User: The site on pyrimidine dimer DNA glycosylase mixes exposed aromatic and aliphatic side chains with charged ones, spread over helices and loops. How does a nanobody cover the greasy parts without stranding polar groups away from water?
Target: MTRINVIPVEELSDQHLIAEYRELPRALKWKGLDISNAPDKYCLGVGHIKWGRKHWVFCFNRYKELVKEMEYRGFNPLFKEPPLDGINTDSYGYYIATPEDYKLNIKRIKERYLMKPDWYRWTKRVKPDYLKGI
Starting nanobody: QVQLQESGGGLVQPGGSLRLSCAASGRLSGSYIASWFRQAPGKEREFVAVAIFSADSTFYADSVQGRFTVSRDDAKNTVYLQMNSLKPEDTAVYYCAINERPTRYEQKEYWGQGTQVTVSA

The predicted pose of the binder on its target:
Amino acid sequence: MTRINVIPVEELSDQHLIAEYRELPRALKWKGLDISNAPDKYCLGVGHIKWGRKHWVFCFNRYKELVKEMEYRGFNPLFKEPPLDGINTDSYGYYIATPEDYKLNIKRIKERYLMKPDWYRWTKRVKPDYLKGI
Amino acid sequence: QVQLQESGGGLVQPGGSLRLSCAASGRLSGSYIASWFRQAPGKEREFVAVAIFSADSTFYADSVQGRFTVSRDDAKNTVYLQMNSLKPEDTAVYYCAINERPTRYEQKEYWGQGTQVTVSA
């Protein structure tokens, strides 16, 4: 499961949207955690959460986008503000996703979709084109 | 293309105040993120402040908390950094950056060229 996506929140299945909402706070609870070796580039697997901690402005904004999208779909997220345990003054915290980052994220989404394609839903949204005909 | 123009820097005595301006040449989306950074000679550029206007949230580096304030004037397409109780340690070139998402798949980042702030007796 990808804990932090970079694709638009509107493209997430209901399941991936809710999963990211639950998992993203792990990147925002970083006060006192060492991020000195955190990756500069979006990655999956080892370093994924450290990448998120280094890019806390991206993650903070992402969490607010997830809440807004969940509300649009008629879900009622219990927490509307991300937990934030201070800021790392050594990090500017923003991130610009690249075309390669989108490709990496979409590849993982396709892999998970193909494991159980009929389970995923897009309430009030359209399934993205990259998941059609696969 | 949006260009950012910074102004308001200069020489000031310790304890003084300055207001930096970051004027955008074009209309920004209403959901942009504005950041301020600074770089002293021989040092890495460091985070000063960020305003996430879509979330009505602002955050400051510990070294400036309580002394600096970010605001905006949407009618003028301008972001401000009010700097009070200035210290010699605040001497640096100050940069503004604006991040916006004009479309779902497009992110834009704009940087100013910097304005010098010097705090000395």
């Amino acid at each position: 499961m990808t804990r932090i996506n970079v694709i638009p929140v509107e493209e997430l299945s209901d399941q991936h949207l809710i999963a990211e909402y639950r998992e993203l706070p792990r990147a925002l609870k970083w006060k006192g955690l060492d991020i000195s070796n955190a990756p500069d580039k979006y990655c999956l697997g080892v370093g994924h959460i450290k990448w998120g901690r280094k890019h806390w402005v991206f993650c903070f904004n992402r969490y607010k986008e997830l809440v807004k999208e969940m509300e649009y779909r008629g879900f009622n997220p219990l927490f509307k503000e991300p937990p934030l345990d201070g800021i790392n003054t050594d990090s500017y915290g923003y991130y610009i996703a690249t075309p390669e980052d989108y490709k990496l994220n979409i590849k993982r989404i396709k892999e998970r979709y193909l494991m159980k394609p009929d389970w995923y839903r897009w309430t009030k949204r359209v399934k993205p084109d990259y998941l059609k005909g696969i | 293309q949006v260009q950012l123009q910074e102004s308001g820097g200069g020489l000031v005595q310790p304890g003084g105040s300055l207001r930096l301006s970051c004027a955008a040449s074009g209309r920004l989306s209403g959901s942009y993120i504005a950041s301020w950074f600074r770089q002293a000679p021989g040092k890495e550029r460091e985070f000063v402040a960020v305003a996430i206007f879509s979330a009505d949230s602002t955050f400051y580096a510990d070294s400036v908390q309580g002394r600096f304030t970010v605001s905006r004037d949407d009618a003028k397409n301008t972001v401000y950094l009010q700097m009070n109780s200035l210290k010699p340690e605040d001497t640096a070139v100050y940069y503004c950056a604006i991040n916006e998402r004009p479309t779902r798949y497009e992110q834009k980042e704009y940087w100013g060229q910097g304005t010098q702030v010097t705090v000395s007796a």

Model: It has to match shape and polarity patch by patch. Every structure and binding outcome here is a computational prediction, not a measurement. Numbering runs sequentially along each chain, without an antibody scheme.

At the start, the binder's CDR2 lies against the target's helical stretch from W56 to K64. CDR3 reaches the target's P8, E11, Y94, I96 and Y102, while the framework meets its T89 and Y92.

User: Is A55S, in CDR2, an improvement or a regression on the starting design?

Model: A predicted regression. Alanine rests against the target's F60 and K64, whereas serine keeps only K64. The binder's neighbouring S54 also loses its hydrogen bond to target N61. A hydroxyl probably suits the aromatic surface less well than a plain methyl does.

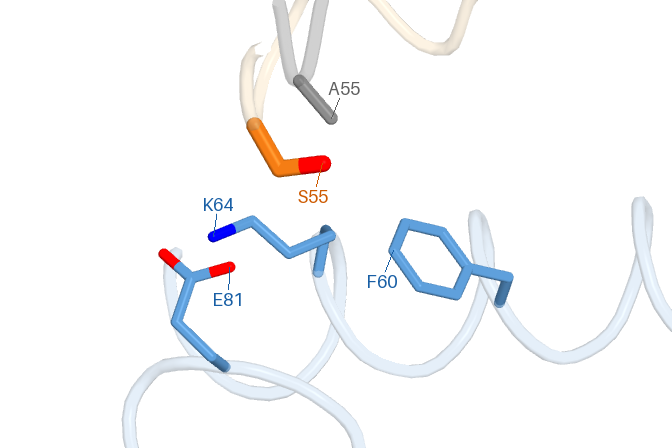
A55S beside target F60, K64 and E81, with the old side chain gray, the new one orange and target residues blue. The close-ups each come from a single predicted structure, whose polar contacts are dashed; a bond that most other predictions lack is treated as absent in the text.

User: How would you characterise the outcome of N99P, in CDR3?

Model: Predicted binding is essentially unchanged, so the starting design stays. Proline leans on target Y94, as asparagine does. Elsewhere, backbone hydrogen bonds form with target T89 and D90, but binder D62 nears the like-charged D90, and contacts with target W56, I87 and Y102 are lost. These shifts may cancel out.

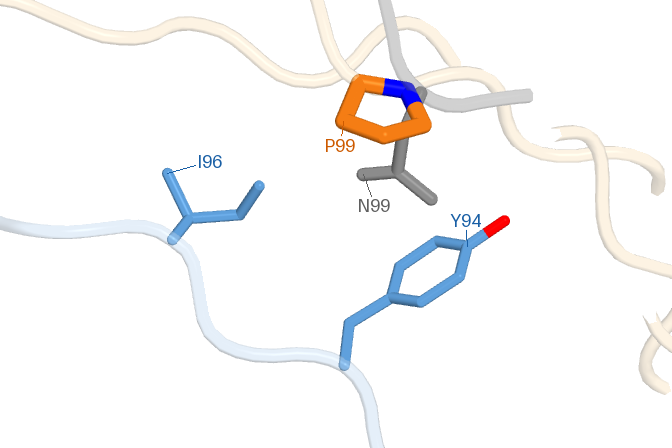
N99P with target Y94 and I96.

User: Does S57V, in CDR2, leave affinity intact?

Model: No, predicted affinity drops. Both side chains touch target F60, so the greasier valine finds no new partner, and binder S54 again loses its bond to target N61. Branching close to the backbone may disturb the loop, though that is an inference.

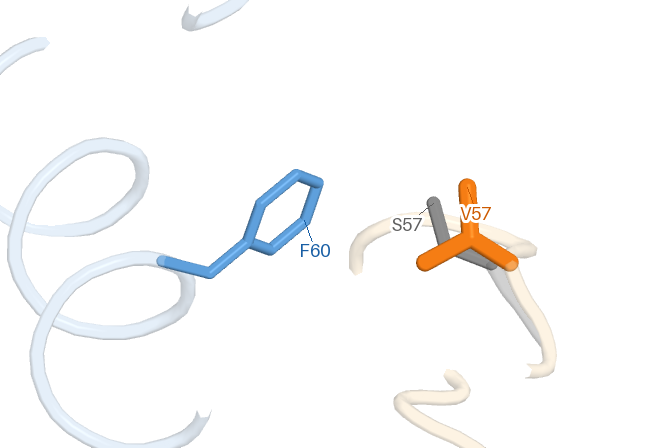
S57V next to target F60.

User: How does V50Y, in CDR2, stack up against the best design so far?

Model: Behind it, in the prediction. Valine sits against target W56 and V57, while tyrosine gives up W56 and reaches Y94. Binder I52 loses target V57, and binder Q107 trades hydrogen bonds with target Y94 and Y102 for one to the backbone of target A97. The ring seems too bulky to fit without displacing its neighbours.

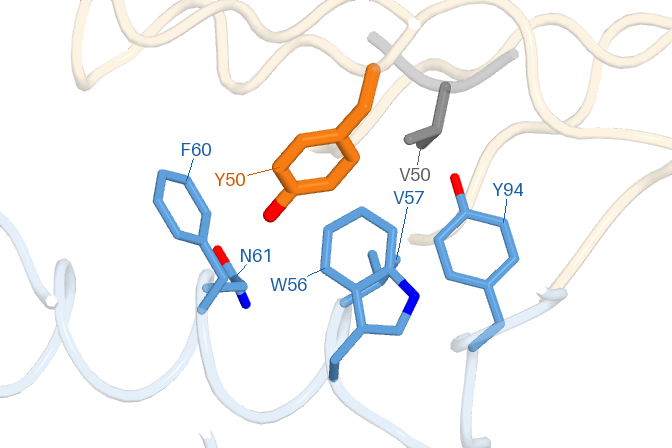
V50Y among target W56, V57, F60, N61 and Y94.

User: Were the binder to carry F53W+T103A+R104P, how would it fare?

Model: Likely better, and this mutant becomes the best design so far. Position 53 in CDR2 and position 103 in CDR3 have no lasting target contact before or after. R104 grazes target P8 and E10, and proline grazes only P8. The visible gain is at binder Q107, which adds hydrogen bonds to the backbone of target Y95 and A97. Proline might stiffen CDR3 in a useful shape, but no single swap can take the credit.

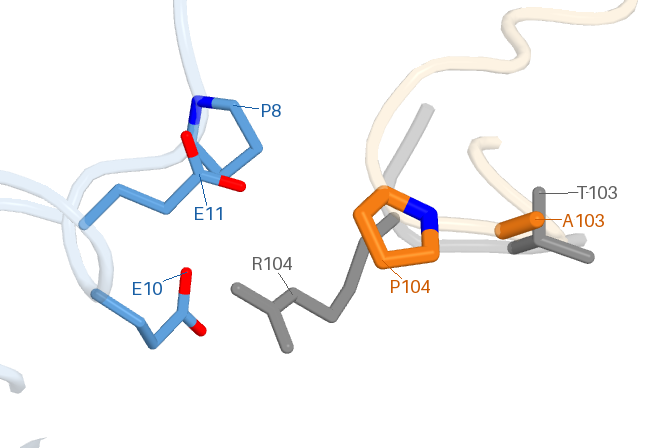
R104P and T103A near target P8, E10 and E11.

User: Is V50W+F59L+Q107W an improvement or a regression?

Model: A large predicted regression, with no reliable placement on the target. In the best design so far, V50 touches target V57, CDR2's F59 nestles among target W56, F60, L84 and I87, and Q107 hydrogen-bonds to target Y94, Y95, A97 and Y102. Tryptophans add bulk and cannot reproduce glutamine's bonding, while leucine removes a ring. Any of these could contribute.

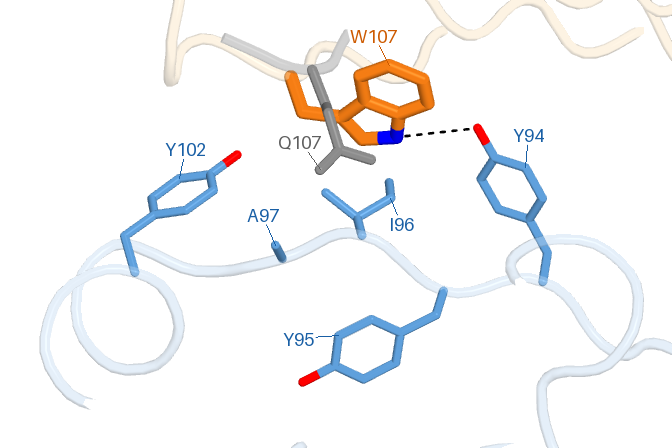
Q107W with target Y94, Y95, I96, A97 and Y102.

User: What is the binding outcome of N99A?

Model: No real change is predicted, and the swap is not kept. In this background, asparagine hydrogen-bonds to target Y92 and touches Y94. Alanine keeps only the Y94 contact, and binder Q107 loses its bond to target Y95. Apparently neither bond is decisive.

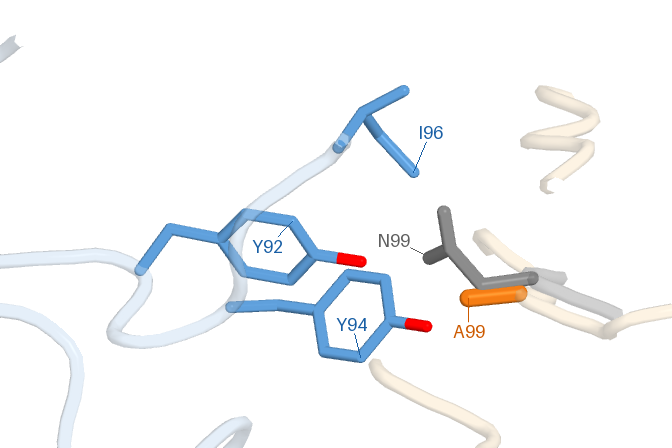
N99A near target Y92, Y94 and I96.

User: Does affinity survive F59E?

Model: No, predicted affinity falls steeply. Of phenylalanine's target partners, W56, F60, L84 and I87, glutamate retains only L84. The bond from binder Q107 to target Y95 also goes. A carboxylate is costly to strip of water, and this hydrophobic patch probably offers nothing in return.

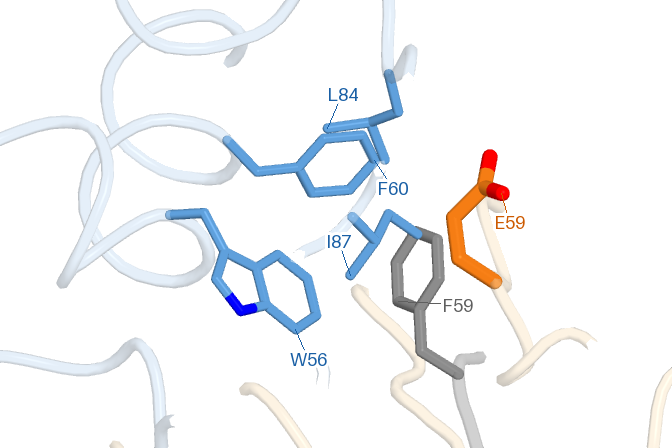
F59E with target W56, F60, L84 and I87.

User: Where does V50I+F59M+Q107K stand against the best design so far?

Model: Far behind it computationally, and no convincing complex emerges. Isoleucine enlarges the side chain beside target V57, and flexible methionine replaces the flat ring by target W56 and F60. Lysine can donate hydrogen bonds but, unlike glutamine, cannot accept them. Without a trustworthy structure, these possible causes cannot be separated.

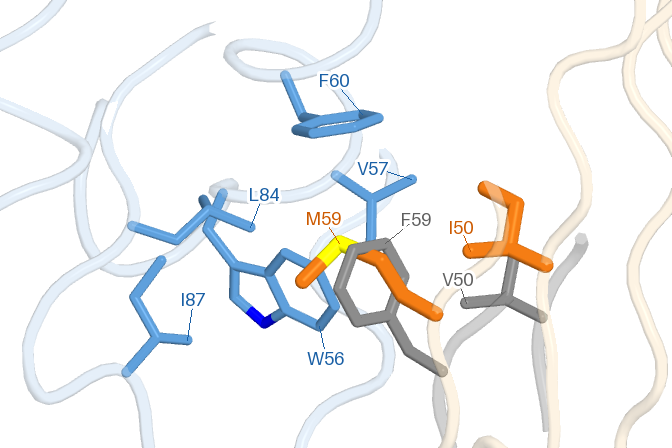
F59M and V50I with target W56, V57, F60, L84 and I87.

User: How would a binder with I33V+N99H+P104R fare?

Model: Likely much worse. In CDR1, I33 spans target V57, N61 and Y94, but the shorter valine reaches only Y94. Histidine drops the bond to target Y92 while touching Y94 and I96. Arginine lies against target P8 and forms a salt bridge with E11. Meanwhile, binder Q107 loses its bonds to target Y94, Y95 and A97. The new salt bridge seemingly cannot repay the combined losses.

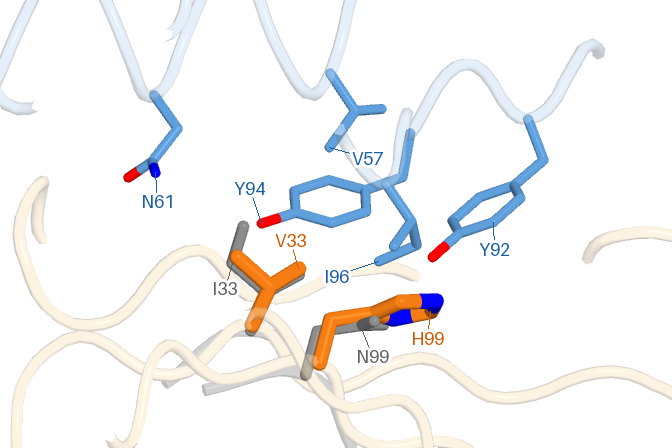
N99H and I33V with target V57, N61, Y92, Y94 and I96.

User: Would A55G+R101Y+Q107L be an improvement or a regression?

Model: A severe regression in the model, which finds no dependable binding position. Glycine removes the methyl that meets target F60 and K64. Tyrosine cannot make the salt bridge that CDR3's R101 forms with target E65, and leucine lacks Q107's hydrogen-bonding amide. Every mutant that replaces Q107 has lost its footing, though always with other swaps present.

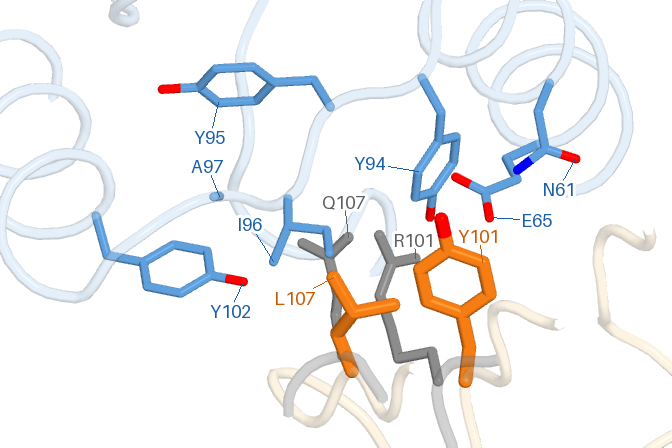
Q107L and R101Y, laid onto the earlier design's pose, with target N61, E65, Y94, Y95, I96, A97 and Y102.

User: How would you describe binding with F59L alone?

Model: Impaired, by prediction. Leucine still meets target W56 and L84 but loses F60 and I87. It costs less than glutamate, which suggests that hydrophobicity helps, but that covering this patch takes a broader side chain.

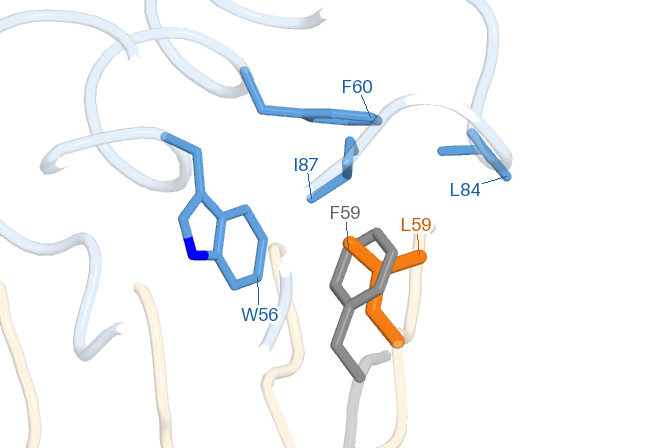
F59L with target W56, F60, L84 and I87.

User: Does F59Y preserve affinity?

Model: No, computed affinity drops sharply. Tyrosine keeps target W56, F60 and L84 and loses I87, while binder P104 settles closer against target P8. Such modest contact changes hardly explain so large a penalty. Perhaps the hydroxyl is crowded or buried without a partner, making it costlier than leucine's incomplete fit.

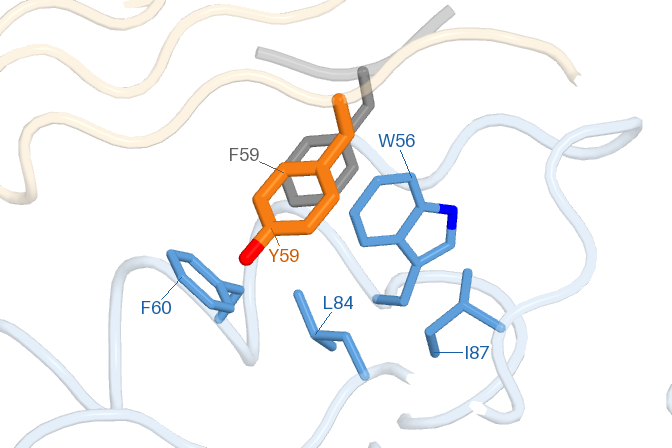
F59Y with target W56, F60, L84 and I87.

User: How does P102I, in CDR3, compare with the best design so far?

Model: It is predicted to come out ahead, and it is carried forward. Neither proline nor isoleucine makes a persistent target contact, so the contacts do not explain the gain. Releasing proline's backbone constraint may let the loop sit more comfortably.

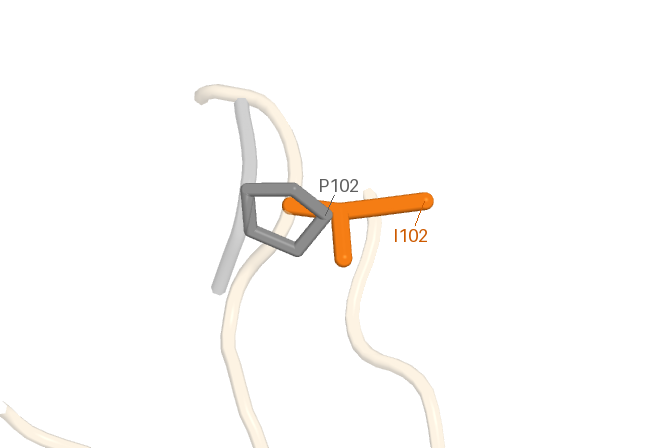
P102I, with no target residue close enough to be drawn.

User: Were this updated binder to carry N99A, how would it do?

Model: Likely on par, so N99 stays. Asparagine here only brushes target Y94 and I96. Alanine rests on Y94, and binder Y105 picks up a contact with target I106. As with the earlier single swaps here, the amide looks dispensable.

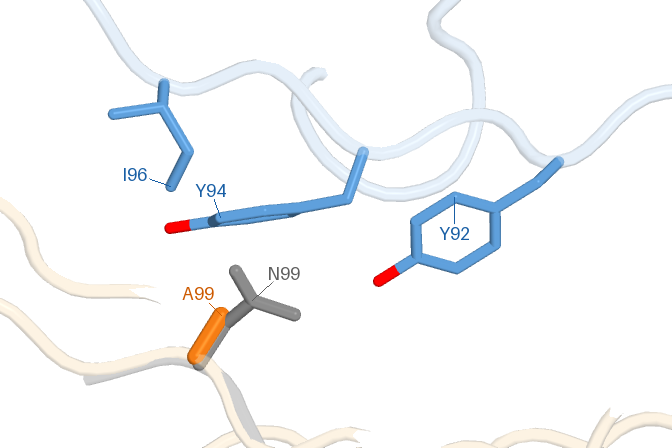
N99A beside target Y92, Y94 and I96.

User: Is I33Y+S35G+A55S a step forward or back?

Model: A long step back in predicted binding. Tyrosine keeps I33's target partners and adds F58. CDR1's S35 has no regular contact, whereas glycine makes a backbone hydrogen bond to target Y94, as does the binder's A97. However, serine at 55 again loses target F60, binder F59 loses target I87, and binder Q107 loses target Y95. A55S is unfavorable alone, but the CDR1 swaps may add strain despite their new contacts.

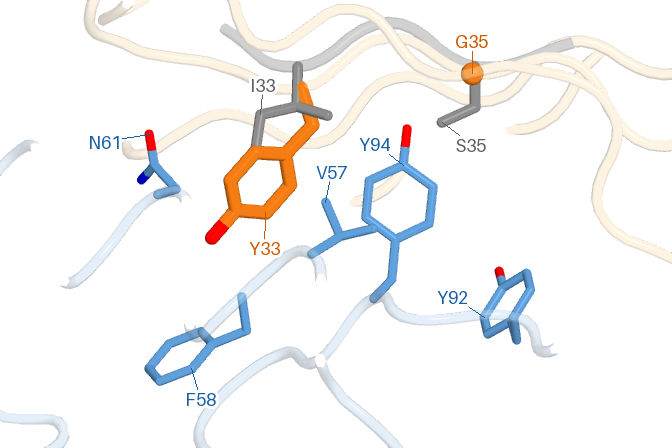
I33Y and S35G with target V57, F58, N61, Y92 and Y94.

User: What outcome do you expect for S54L, in CDR2?

Model: Improved binding is predicted, and the swap is kept. Serine's hydrogen bond to target N61 gives way to leucine lying against target K64, E65 and K68. Those charged residues have nonpolar stems, which leucine can plausibly cover while their tips stay in water. The gain comes despite binder D62 nearing the like-charged target D90. It also suggests that the lost N61 bond may not by itself explain A55S and S57V.

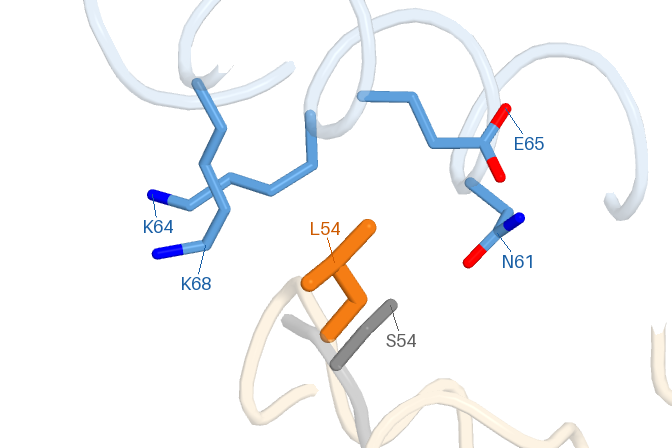
S54L with target N61, K64, E65 and K68.

User: Which design is best overall?

Model: The one carrying F53W+S54L+P102I+T103A+R104P. It is predicted to bind far better than the start, with a confidently modelled interface.
Final nanobody: QVQLQESGGGLVQPGGSLRLSCAASGRLSGSYIASWFRQAPGKEREFVAVAIWLADSTFYADSVQGRFTVSRDDAKNTVYLQMNSLKPEDTAVYYCAINERIAPYEQKEYWGQGTQVTVSA

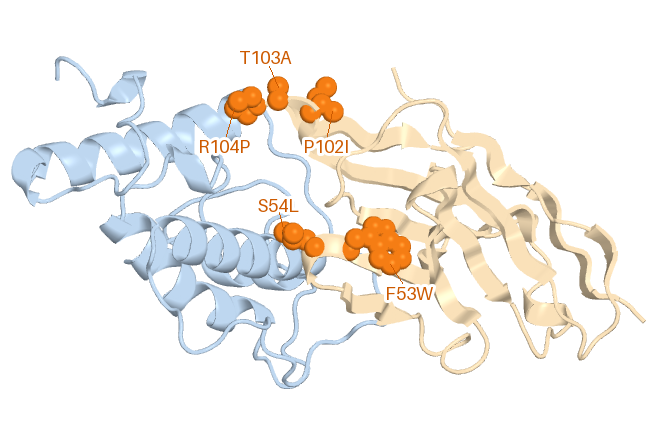
The whole final complex, with the target pale blue, the binder pale orange and side chains that differ from the start as orange spheres.

User: What does this target want from a binder?

Model: The predictions favor a closely fitted hydrophobic CDR2. The clearest preference is for phenylalanine at 59, against target W56, F60 and L84. Around it, they favor compact V50, small A55 and S57, and a leucine at 54 along the target's K64, E65 and K68. Binder I33 and I52 cover target V57 and N61, while framework F37 and F47 meet target Y92.

In CDR3, they favor keeping Q107, whose amide can both donate and accept hydrogen bonds along the target's Y94 to A97 loop and at Y102, although it is never swapped alone. Binder Y105 bonds to target E11. Position 99 tolerates alanine or proline. I102 helps without steady target contact, and W53, A103 and P104 are supported only as a group.

The swaps to avoid, on these predictions, put a charge, a hydroxyl or a smaller side chain at 59, a large ring at 50, serine at 55 or valine at 57. A new salt bridge or hydrogen bond is no assurance of better predicted binding when established contacts are lost along the way.